# Mutations in an antibody Fv directed at phosphoribosyl-AMP cyclohydrolase

Target, bacterial phosphoribosyl-AMP cyclohydrolase: MRPDFERNGGLIRVIAQDAVTYEVLMDAFMSEEAFDETMRTGRVVYYSRSRMRIWRKGEESGHVQLVRSIRINCNRDALLILVEQVGLAACHDGYRSCYYREITDDGWKVISERVFDPQVVYGKKGT

Starting Fv, numbered sequentially along each chain: VH: EVQLVESGGGLVQPGGSLKLSCAASGFTFSDHHMHWVRQASGKGLEWVGRIRTKLYNYATAYAASMRGRLTISRDDSKNTAFLQMNSLKSDDTAMYYCVIEEGPYLAQWGQGTLVTVSS VL: DIVMTQSPLSLSVTPGEPASISCRSSQSPGGTLIIIIIEWYLQKPGQSPQPLIYLTDERVSGVPDRFSGSGSGTDFTLKIIRVEAEDAGTYYCMQSGLDSSTFGQGTRLEIK

Predicted starting complex, target first:
Amino acid sequence: MRPDFERNGGLIRVIAQDAVTYEVLMDAFMSEEAFDETMRTGRVVYYSRSRMRIWRKGEESGHVQLVRSIRINCNRDALLILVEQVGLAACHDGYRSCYYREITDDGWKVISERVFDPQVVYGKKGT
Amino acid sequence: EVQLVESGGGLVQPGGSLKLSCAASGFTFSDHHMHWVRQASGKGLEWVGRIRTKLYNYATAYAASMRGRLTISRDDSKNTAFLQMNSLKSDDTAMYYCVIEEGPYLAQWGQGTLVTVSS
Amino acid sequence: DIVMTQSPLSLSVTPGEPASISCRSSQSPGGTLIIIIIEWYLQKPGQSPQPLIYLTDERVSGVPDRFSGSGSGTDFTLKIIRVEAEDAGTYYCMQSGLDSSTFGQGTRLEIK
């Protein structure tokens, strides 16, 4: 069984969830090429819609996501990937999770603390 | 300078217990998962177990052969990790290394402490 | 637990010649690990092990570029394109999983 890339114009949705704490860390998209590279390397590879290219998460920062389990939804157009997130943050804004805002009666509130300064981390080459 | 210093090794009888310590300095200990690895004389490396950081609620994992006899713990306020070993057997005789994970690999290794289980 | 099997267990190499060490993983019955990533470590005589390669093919900072890792699936290789005297020691592959990690049995490299 393979993901149904044709349903949504060559892309499938991916939710990355922490394999240990089960916190949802982020969501993004995969092309078939990104999926195949993920399966080959054990590192999660995405497709950036805004840059229209392969996005190897953590390539510069070293904050890669190691694949521990891959699950597919019933329509075969989305994946849930349980990952071990190298580094403290999955989010480029420096938060553990990209889901760091919660809606309230008074609007959207930040509900978590930054775990790193994005300028310090993304200025470094990965090793 | 990063340093890992194991202590608490020695001679113990079969069925006995021993608690090893690993004192760490020169880095932010609380940000790193910690491992124990052992090596019997003239033999290969054997992974013993791991304790994760506070972010992961200090979750532990152990080699299948060791499960039920070992407890790994840490005290981040003292930059110290521990390995409690119970029901020791002669084949537990080995050099025990404290190892710090940095990135996705075992980056820094201590010099080891020798545990001898003999009647 | 996954078993990691190294081959050869020992080799002797003339300085300047290449060396290649193989590491093969088992499939765990009933296990869920579908993608294996390995690391390589060197233990020089009388020393604690040191890391060489992680994520199957990434060199640890400071490791000479004569060392390279490759492989996928269950078959992995460490290569040294020109062996030097300082490369003597025992090489270990290791697989890291969510619930356990496993070393290979080691490969002793001697320099002629």
């Amino acid at each position: 069984m393979r993901p149904d890339f044709e349903r949504n114009g060559g892309l499938i949705r991916v939710i990355a969830q922490d394999a240990v704490t089960y916190e949802v860390l982020m969501d993004a998209f995969m092309s078939e090429e990104a999926f195949d590279e993920t399966m080959r390397t054990g590192r999660v590879v995405y497709y950036s819609r805004s840059r229209m290219r392969i996005w190897r998460k953590g390539e510069e920062s070293g904050h890669v996501q190691l694949v521990r389990s891959i699950r597919i939804n019933c329509n075969r157009d989305a994946l849930l990937i349980l990952v071990e997130q190298v580094g403290l943050a999955a989010c480029h804004d420096g938060y553990r999770s990209c889901y760091y805002r919660e809606i309230t009666d008074d609007g959207w509130k930040v509900i978590s603390e930054r775990v790193f300064d994005p300028q310090v981390v993304y200025g470094k080459k990965g090793t | 300078e990063v340093q890992l210093v194991e202590s608490g090794g020695g001679l113990v009888q079969p069925g006995g217990s021993l608690k090893l310590s690993c004192a760490a300095s020169g880095f932010t200990f609380s940000d790193h998962h910690m491992h124990w690895v052992r090596q019997a004389s003239g033999k290969g490396l054997e992974w013993v177990g791991r304790i994760r950081t506070k972010l992961y609620n200090y979750a532990t994992a152990y080699a299948a052969s060791m499960r039920g006899r070992l407890t790994i713990s840490r005290d981040d306020s003292k930059n110290t990790a521990f390995l409690q070993m119970n029901s020791l057997k002669s084949d537990d005789t080995a050099m025990y290394y404290c190892v710090i994970e940095e990135g996705p690999y075992l980056a820094q290794w201590g010099q080891g402490t020798l545990v001898t289980v003999s009647s | 637990d996954i078993v990691m099997t190294q081959s050869p267990l020992s080799l002797s190499v003339t300085p300047g010649e290449p060396a290649s060490i193989s590491c093969r993983s088992s499939q765990s019955p009933g296990g869920t690990l579908i993608i294996i990533i390995i690391e390589w470590y060197l233990q020089k005589p009388g020393q604690s092990p040191q890391p060489l390669i992680y994520l199957t093919d990434e060199r640890v900072s400071g490791v000479p570029d004569r060392f390279s890792g490759s492989g996928s699936g269950t078959d992995f290789t460490l290569k040294i394109i020109r062996v030097e005297a300082e490369d003597a020691g025992t090489y270990y592959c290791m697989q890291s999983g969510l619930d356990s990690s496993t070393f290979g049995q080691g490969t002793r490299l001697e320099i002629k």

All structures and binding effects described here are computed, and none has been tested by experiment.

## 1. L:E58W

The mutation L:E58W is predicted to strengthen binding and becomes the baseline (H: and L: mark the Fv's heavy and light chains; target residues have no prefix). L:Glu58 forms a salt bridge with Arg43, whereas tryptophan lies against Arg43, Glu59, Gly62 and Val64. Covering this patch with a broad ring appears to be worth more than the charge pair.

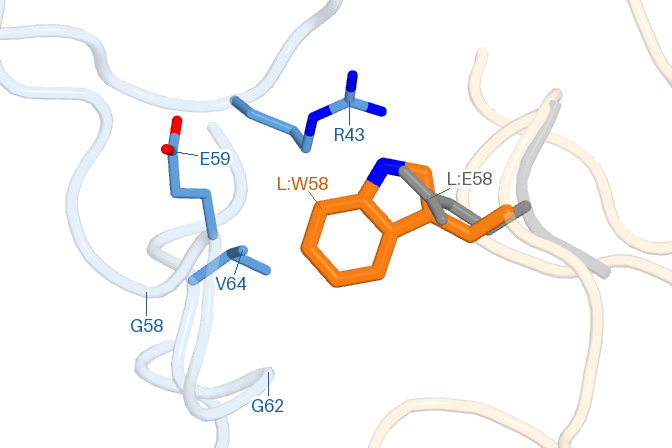
L:E58W, with the old side chain in gray, the new one in orange, and target residues including Arg43, Glu59, Gly62 and Val64 in blue. These views use one predicted model apiece and draw its polar contacts as dashes; the text counts only contacts that most of the models share.

## 2. L:L55W

With L:L55W, predicted affinity is lower, and the baseline stands. Tryptophan retains the leucine's contacts with Arg43 and Val64 and also reaches Gly62, Leu66 and Val86. However, H:Pro104 loses its packing against Val86, as does L:Trp58 against Val64, suggesting that a second large ring crowds its neighbors.

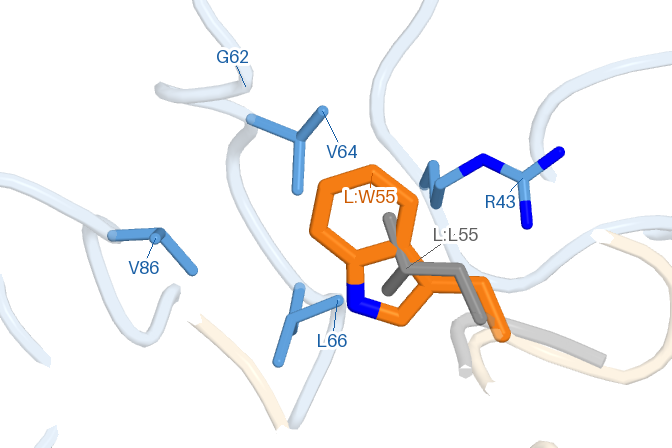
L:L55W beside target Arg43, Gly62, Val64, Leu66 and Val86.

## 3. H:Y56L + H:G103N + L:D57N

The candidate H:Y56L + H:G103N + L:D57N finishes about level in the prediction and is not kept. It gives up H:Tyr56's packing with Val20 and Thr21, that residue's hydrogen bond to Arg96, and the salt bridge from L:Asp57 to Arg43. All three new residues only graze the target. A new contact between H:Leu55 and Val115 may compensate, or the lost interactions may contribute little.

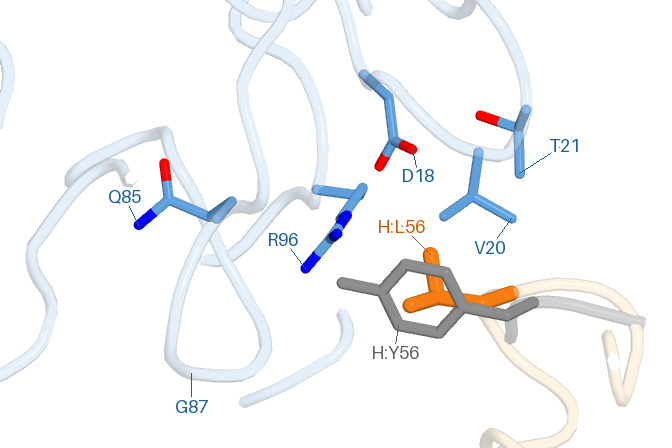
H:Y56L near target Asp18, Val20, Thr21 and Arg96.

## 4. H:P104A + L:L55F

H:P104A + L:L55F comes out ahead in the prediction, and both mutations join the baseline. Alanine meets Val86 as proline does. Phenylalanine preserves the backbone hydrogen bond to Arg43 and the packing with Arg43 and Val64, and adds Leu66. It may fill this largely nonpolar site without the crowding suspected for tryptophan, although neither mutation is tested alone.

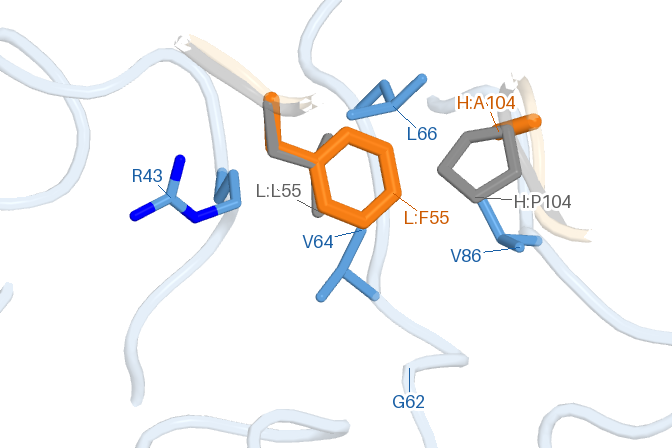
L:L55F and H:P104A with target Arg43, Val64, Leu66 and Val86.

## 5. H:Y56S

H:Y56S leaves predicted affinity essentially unchanged, so the baseline retains tyrosine. Serine lacks the ring's close contacts with Val20 and Thr21 and its hydrogen bond to Arg96. Meanwhile, H:Leu55 trades Arg96 for Leu88 and Val115, and H:Asp31 gains Leu88. The tyrosine seems dispensable, perhaps because nearby residues find other partners.

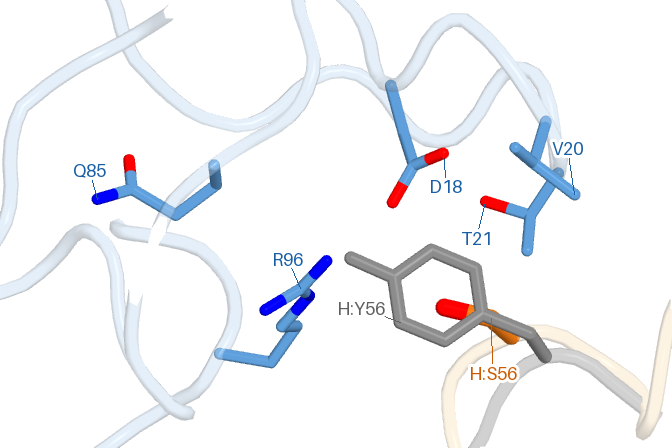
H:Y56S near target Val20, Thr21 and Arg96.

## 6. L:W58T

L:W58T is predicted to weaken binding and is dropped. Where tryptophan covers Arg43, Glu59, Gly62 and Val64, threonine merely brushes Arg43, and L:Phe55 loses its backbone hydrogen bond to that arginine. A short side chain apparently cannot span the patch.

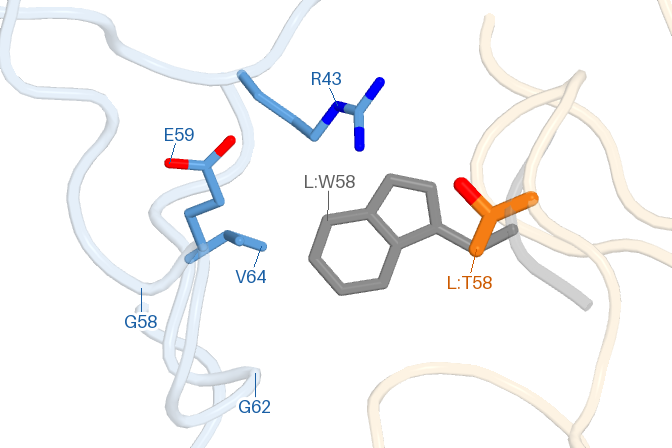
L:W58T facing target Arg43, Glu59, Gly62 and Val64.

## 7. H:R52F + H:G103I + L:I37T

The Fv carrying H:R52F + H:G103I + L:I37T is expected to be a weaker binder and is set aside. H:Phe52 keeps the Val20 contact but cannot replace the arginine's salt bridge to Glu84. That glutamate now lies near the similarly charged H:Glu101 and loses its packing with L:Leu98. H:Ile103 gains Gly62, while L:Thr37 has little of the isoleucine's contact with Gly42. Uncompensated negative charge is a plausible cause, but the three effects cannot be separated.

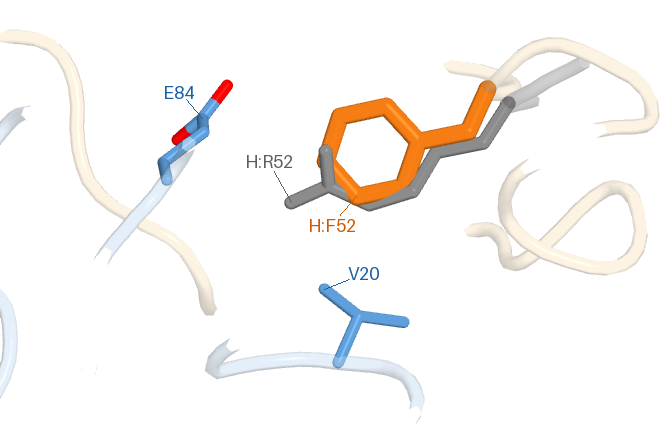
H:R52F with target Val20 and Glu84.

## 8. H:R52H

H:R52H comes out behind in the prediction, and arginine stays. Histidine, shorter and mostly neutral, scarcely reaches Val20 or Glu84. New contacts from L:Ile37 to Leu66 and from L:Leu98 to Arg68 do not make up the difference. This single mutation suggests that arginine's reach and positive charge suit the site.

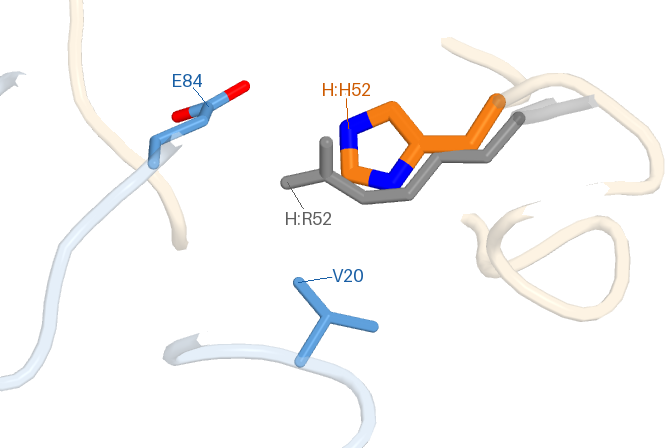
H:R52H with target Val20 and Glu84.

## 9. L:I35L + L:G97D

Predicted affinity is lower for L:I35L + L:G97D, and neither mutation is retained. Leucine meets Met39, Gly42 and Val67 just as isoleucine does. The new aspartate only skims Arg68, forming no salt bridge, while L:Leu98 gains contact with that arginine. These contacts do not explain the decline.

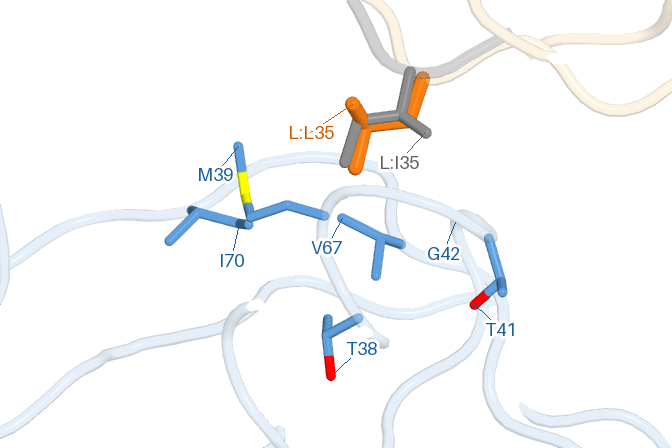
L:I35L among target Met39, Gly42, Val67 and Ile70.

## 10. L:W58F + L:S96G

L:W58F + L:S96G is predicted to weaken binding, leaving the baseline in place. Phenylalanine still rests on Arg43 and Glu59 but gives up Gly62 and Val64. L:Gly96 maintains the backbone hydrogen bond to Arg68. The smaller ring is a likely cause, though added loop flexibility from glycine could contribute.

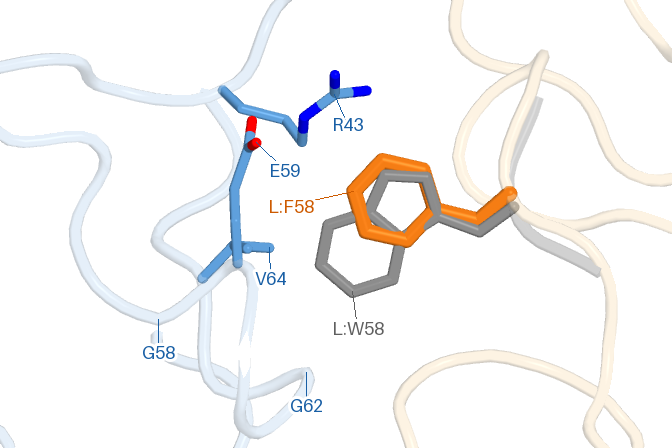
L:W58F facing target Arg43, Glu59, Gly62 and Val64.

## 11. L:F55L + L:W58E

L:F55L + L:W58E, which restores two starting residues, comes out behind in the prediction and is discarded. L:Glu58 recovers its salt bridge to Arg43 at the expense of the tryptophan's broad coverage. L:Leu55 loses Leu66 and the backbone hydrogen bond to Arg43, and H:Ala104 no longer rests on Val86. As in candidate 1, packing appears to outweigh an extra charge pair.

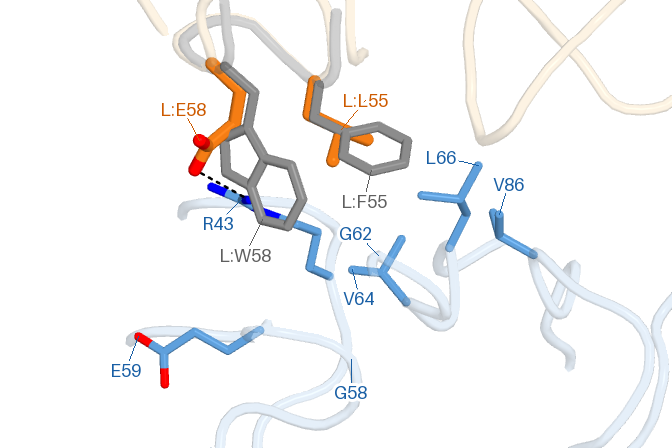
L:F55L and L:W58E with target Arg43, Glu59, Val64, Leu66 and Val86.

## 12. H:R52L + L:L33F + L:W58E

With H:R52L + L:L33F + L:W58E, predicted affinity is far lower, and the candidate is rejected. The salt bridge to Glu84 disappears, H:Glu101 again sits near that acid, and L:Leu98 loses Ala19 and Glu84. L:Glu58 pairs with Arg43, but the tryptophan's packing and L:Phe55's backbone hydrogen bond are gone. L:Phe33 gains a closer contact with Met39. Disrupting two regions at once may account for the size of the drop.

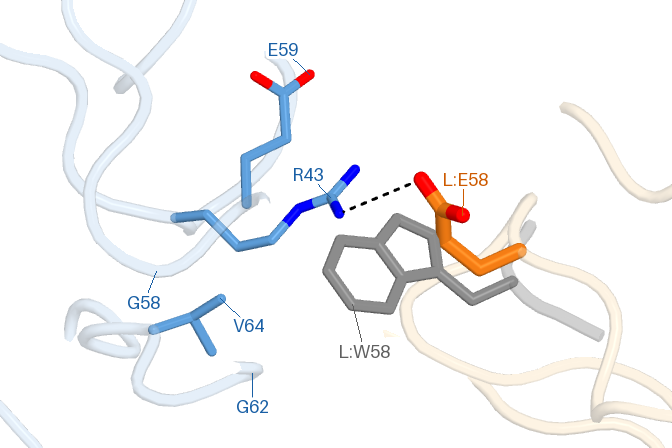
L:W58E facing target Arg43, Glu59, Gly62 and Val64.

## 13. H:Y56L + H:G103N + L:S96Q

The Fv carrying H:Y56L + H:G103N + L:S96Q is expected to be a stronger binder and becomes the baseline. H:Leu56 forfeits the tyrosine's packing and hydrogen bond, H:Asn103 lightly touches Ser61, His63 and Val86, and L:Gln96 keeps the backbone hydrogen bond to Arg68. H:Leu55 gains Leu88, but the contacts offer no clear explanation. Candidate 3 shares both heavy-chain mutations, yet it also carries L:D57N and starts from an earlier baseline, so the comparison does not isolate L:S96Q.

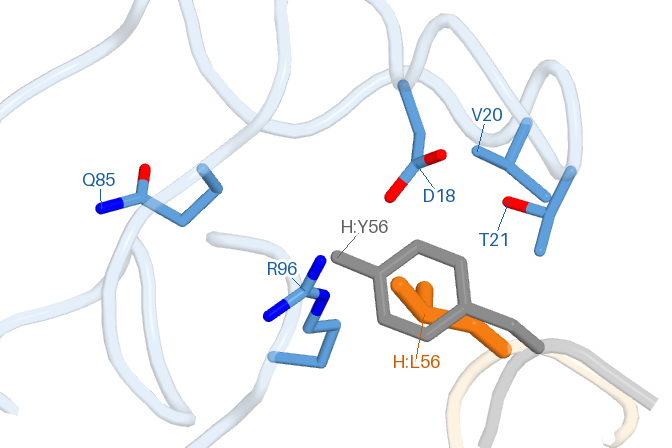
H:Y56L near target Asp18, Val20, Thr21 and Arg96.

## 14. L:L98A

L:L98A lowers predicted affinity and is not adopted. Leucine lies against Ala19 and Glu84, whereas alanine makes only a glancing contact with Arg68. A methyl group is probably too small to fill this space.

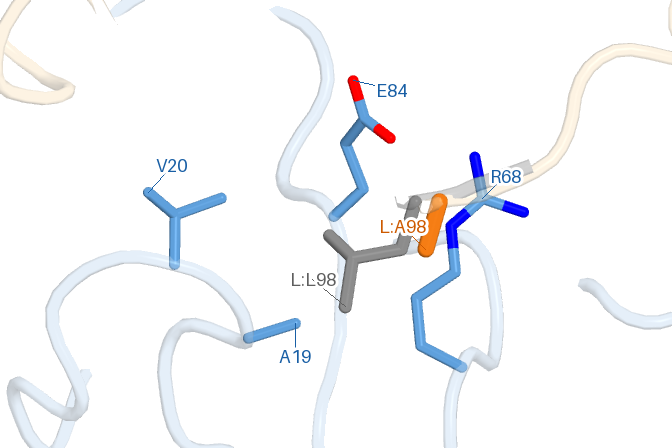
L:L98A near target Ala19, Val20, Arg68 and Glu84.

## Final design and target preferences

Candidate 13 is the best overall, with far higher predicted affinity than the starting Fv. It carries H:Y56L + H:G103N + H:P104A + L:L55F + L:E58W + L:S96Q.

Final sequence: VH: EVQLVESGGGLVQPGGSLKLSCAASGFTFSDHHMHWVRQASGKGLEWVGRIRTKLLNYATAYAASMRGRLTISRDDSKNTAFLQMNSLKSDDTAMYYCVIEENAYLAQWGQGTLVTVSS VL: DIVMTQSPLSLSVTPGEPASISCRSSQSPGGTLIIIIIEWYLQKPGQSPQPLIYFTDWRVSGVPDRFSGSGSGTDFTLKIIRVEAEDAGTYYCMQQGLDSSTFGQGTRLEIK

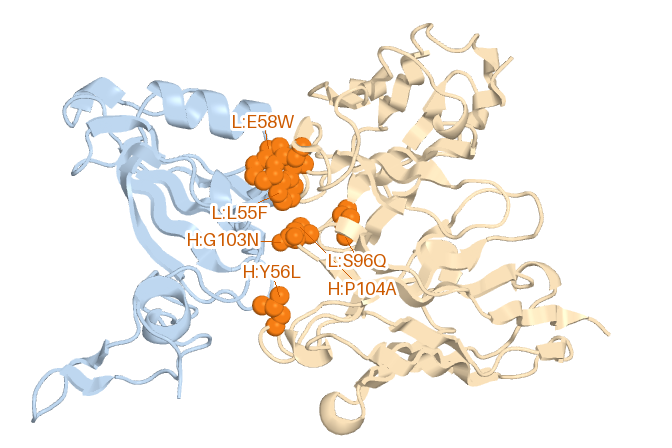
The final complex, with the target in pale blue, the Fv in pale orange and side chains that differ from the start as orange spheres.

The predictions favor aromatic packing by CDR-L2 around Arg43 and Val64. L:Trp58 has the clearest support, and beside it L:Phe55, introduced together with H:Ala104, extends to Leu66. Around Glu84, they favor the long, positive H:Arg52 and the bulky, nonpolar L:Leu98.

The modeled interface also includes aliphatic contacts from L:Ile35 to Met39, Gly42 and Val67 and from H:Ala104 to Val86, plus the salt bridge from L:Asp57 to Arg43. Position H:56 tolerates smaller side chains, and L:96 holds Arg68 through a backbone hydrogen bond with every residue tried.

The predictions argue against a smaller side chain at L:58, even one offering a salt bridge, a second tryptophan at L:55, truncation of L:Leu98, and leaving Glu84 without its positive partner.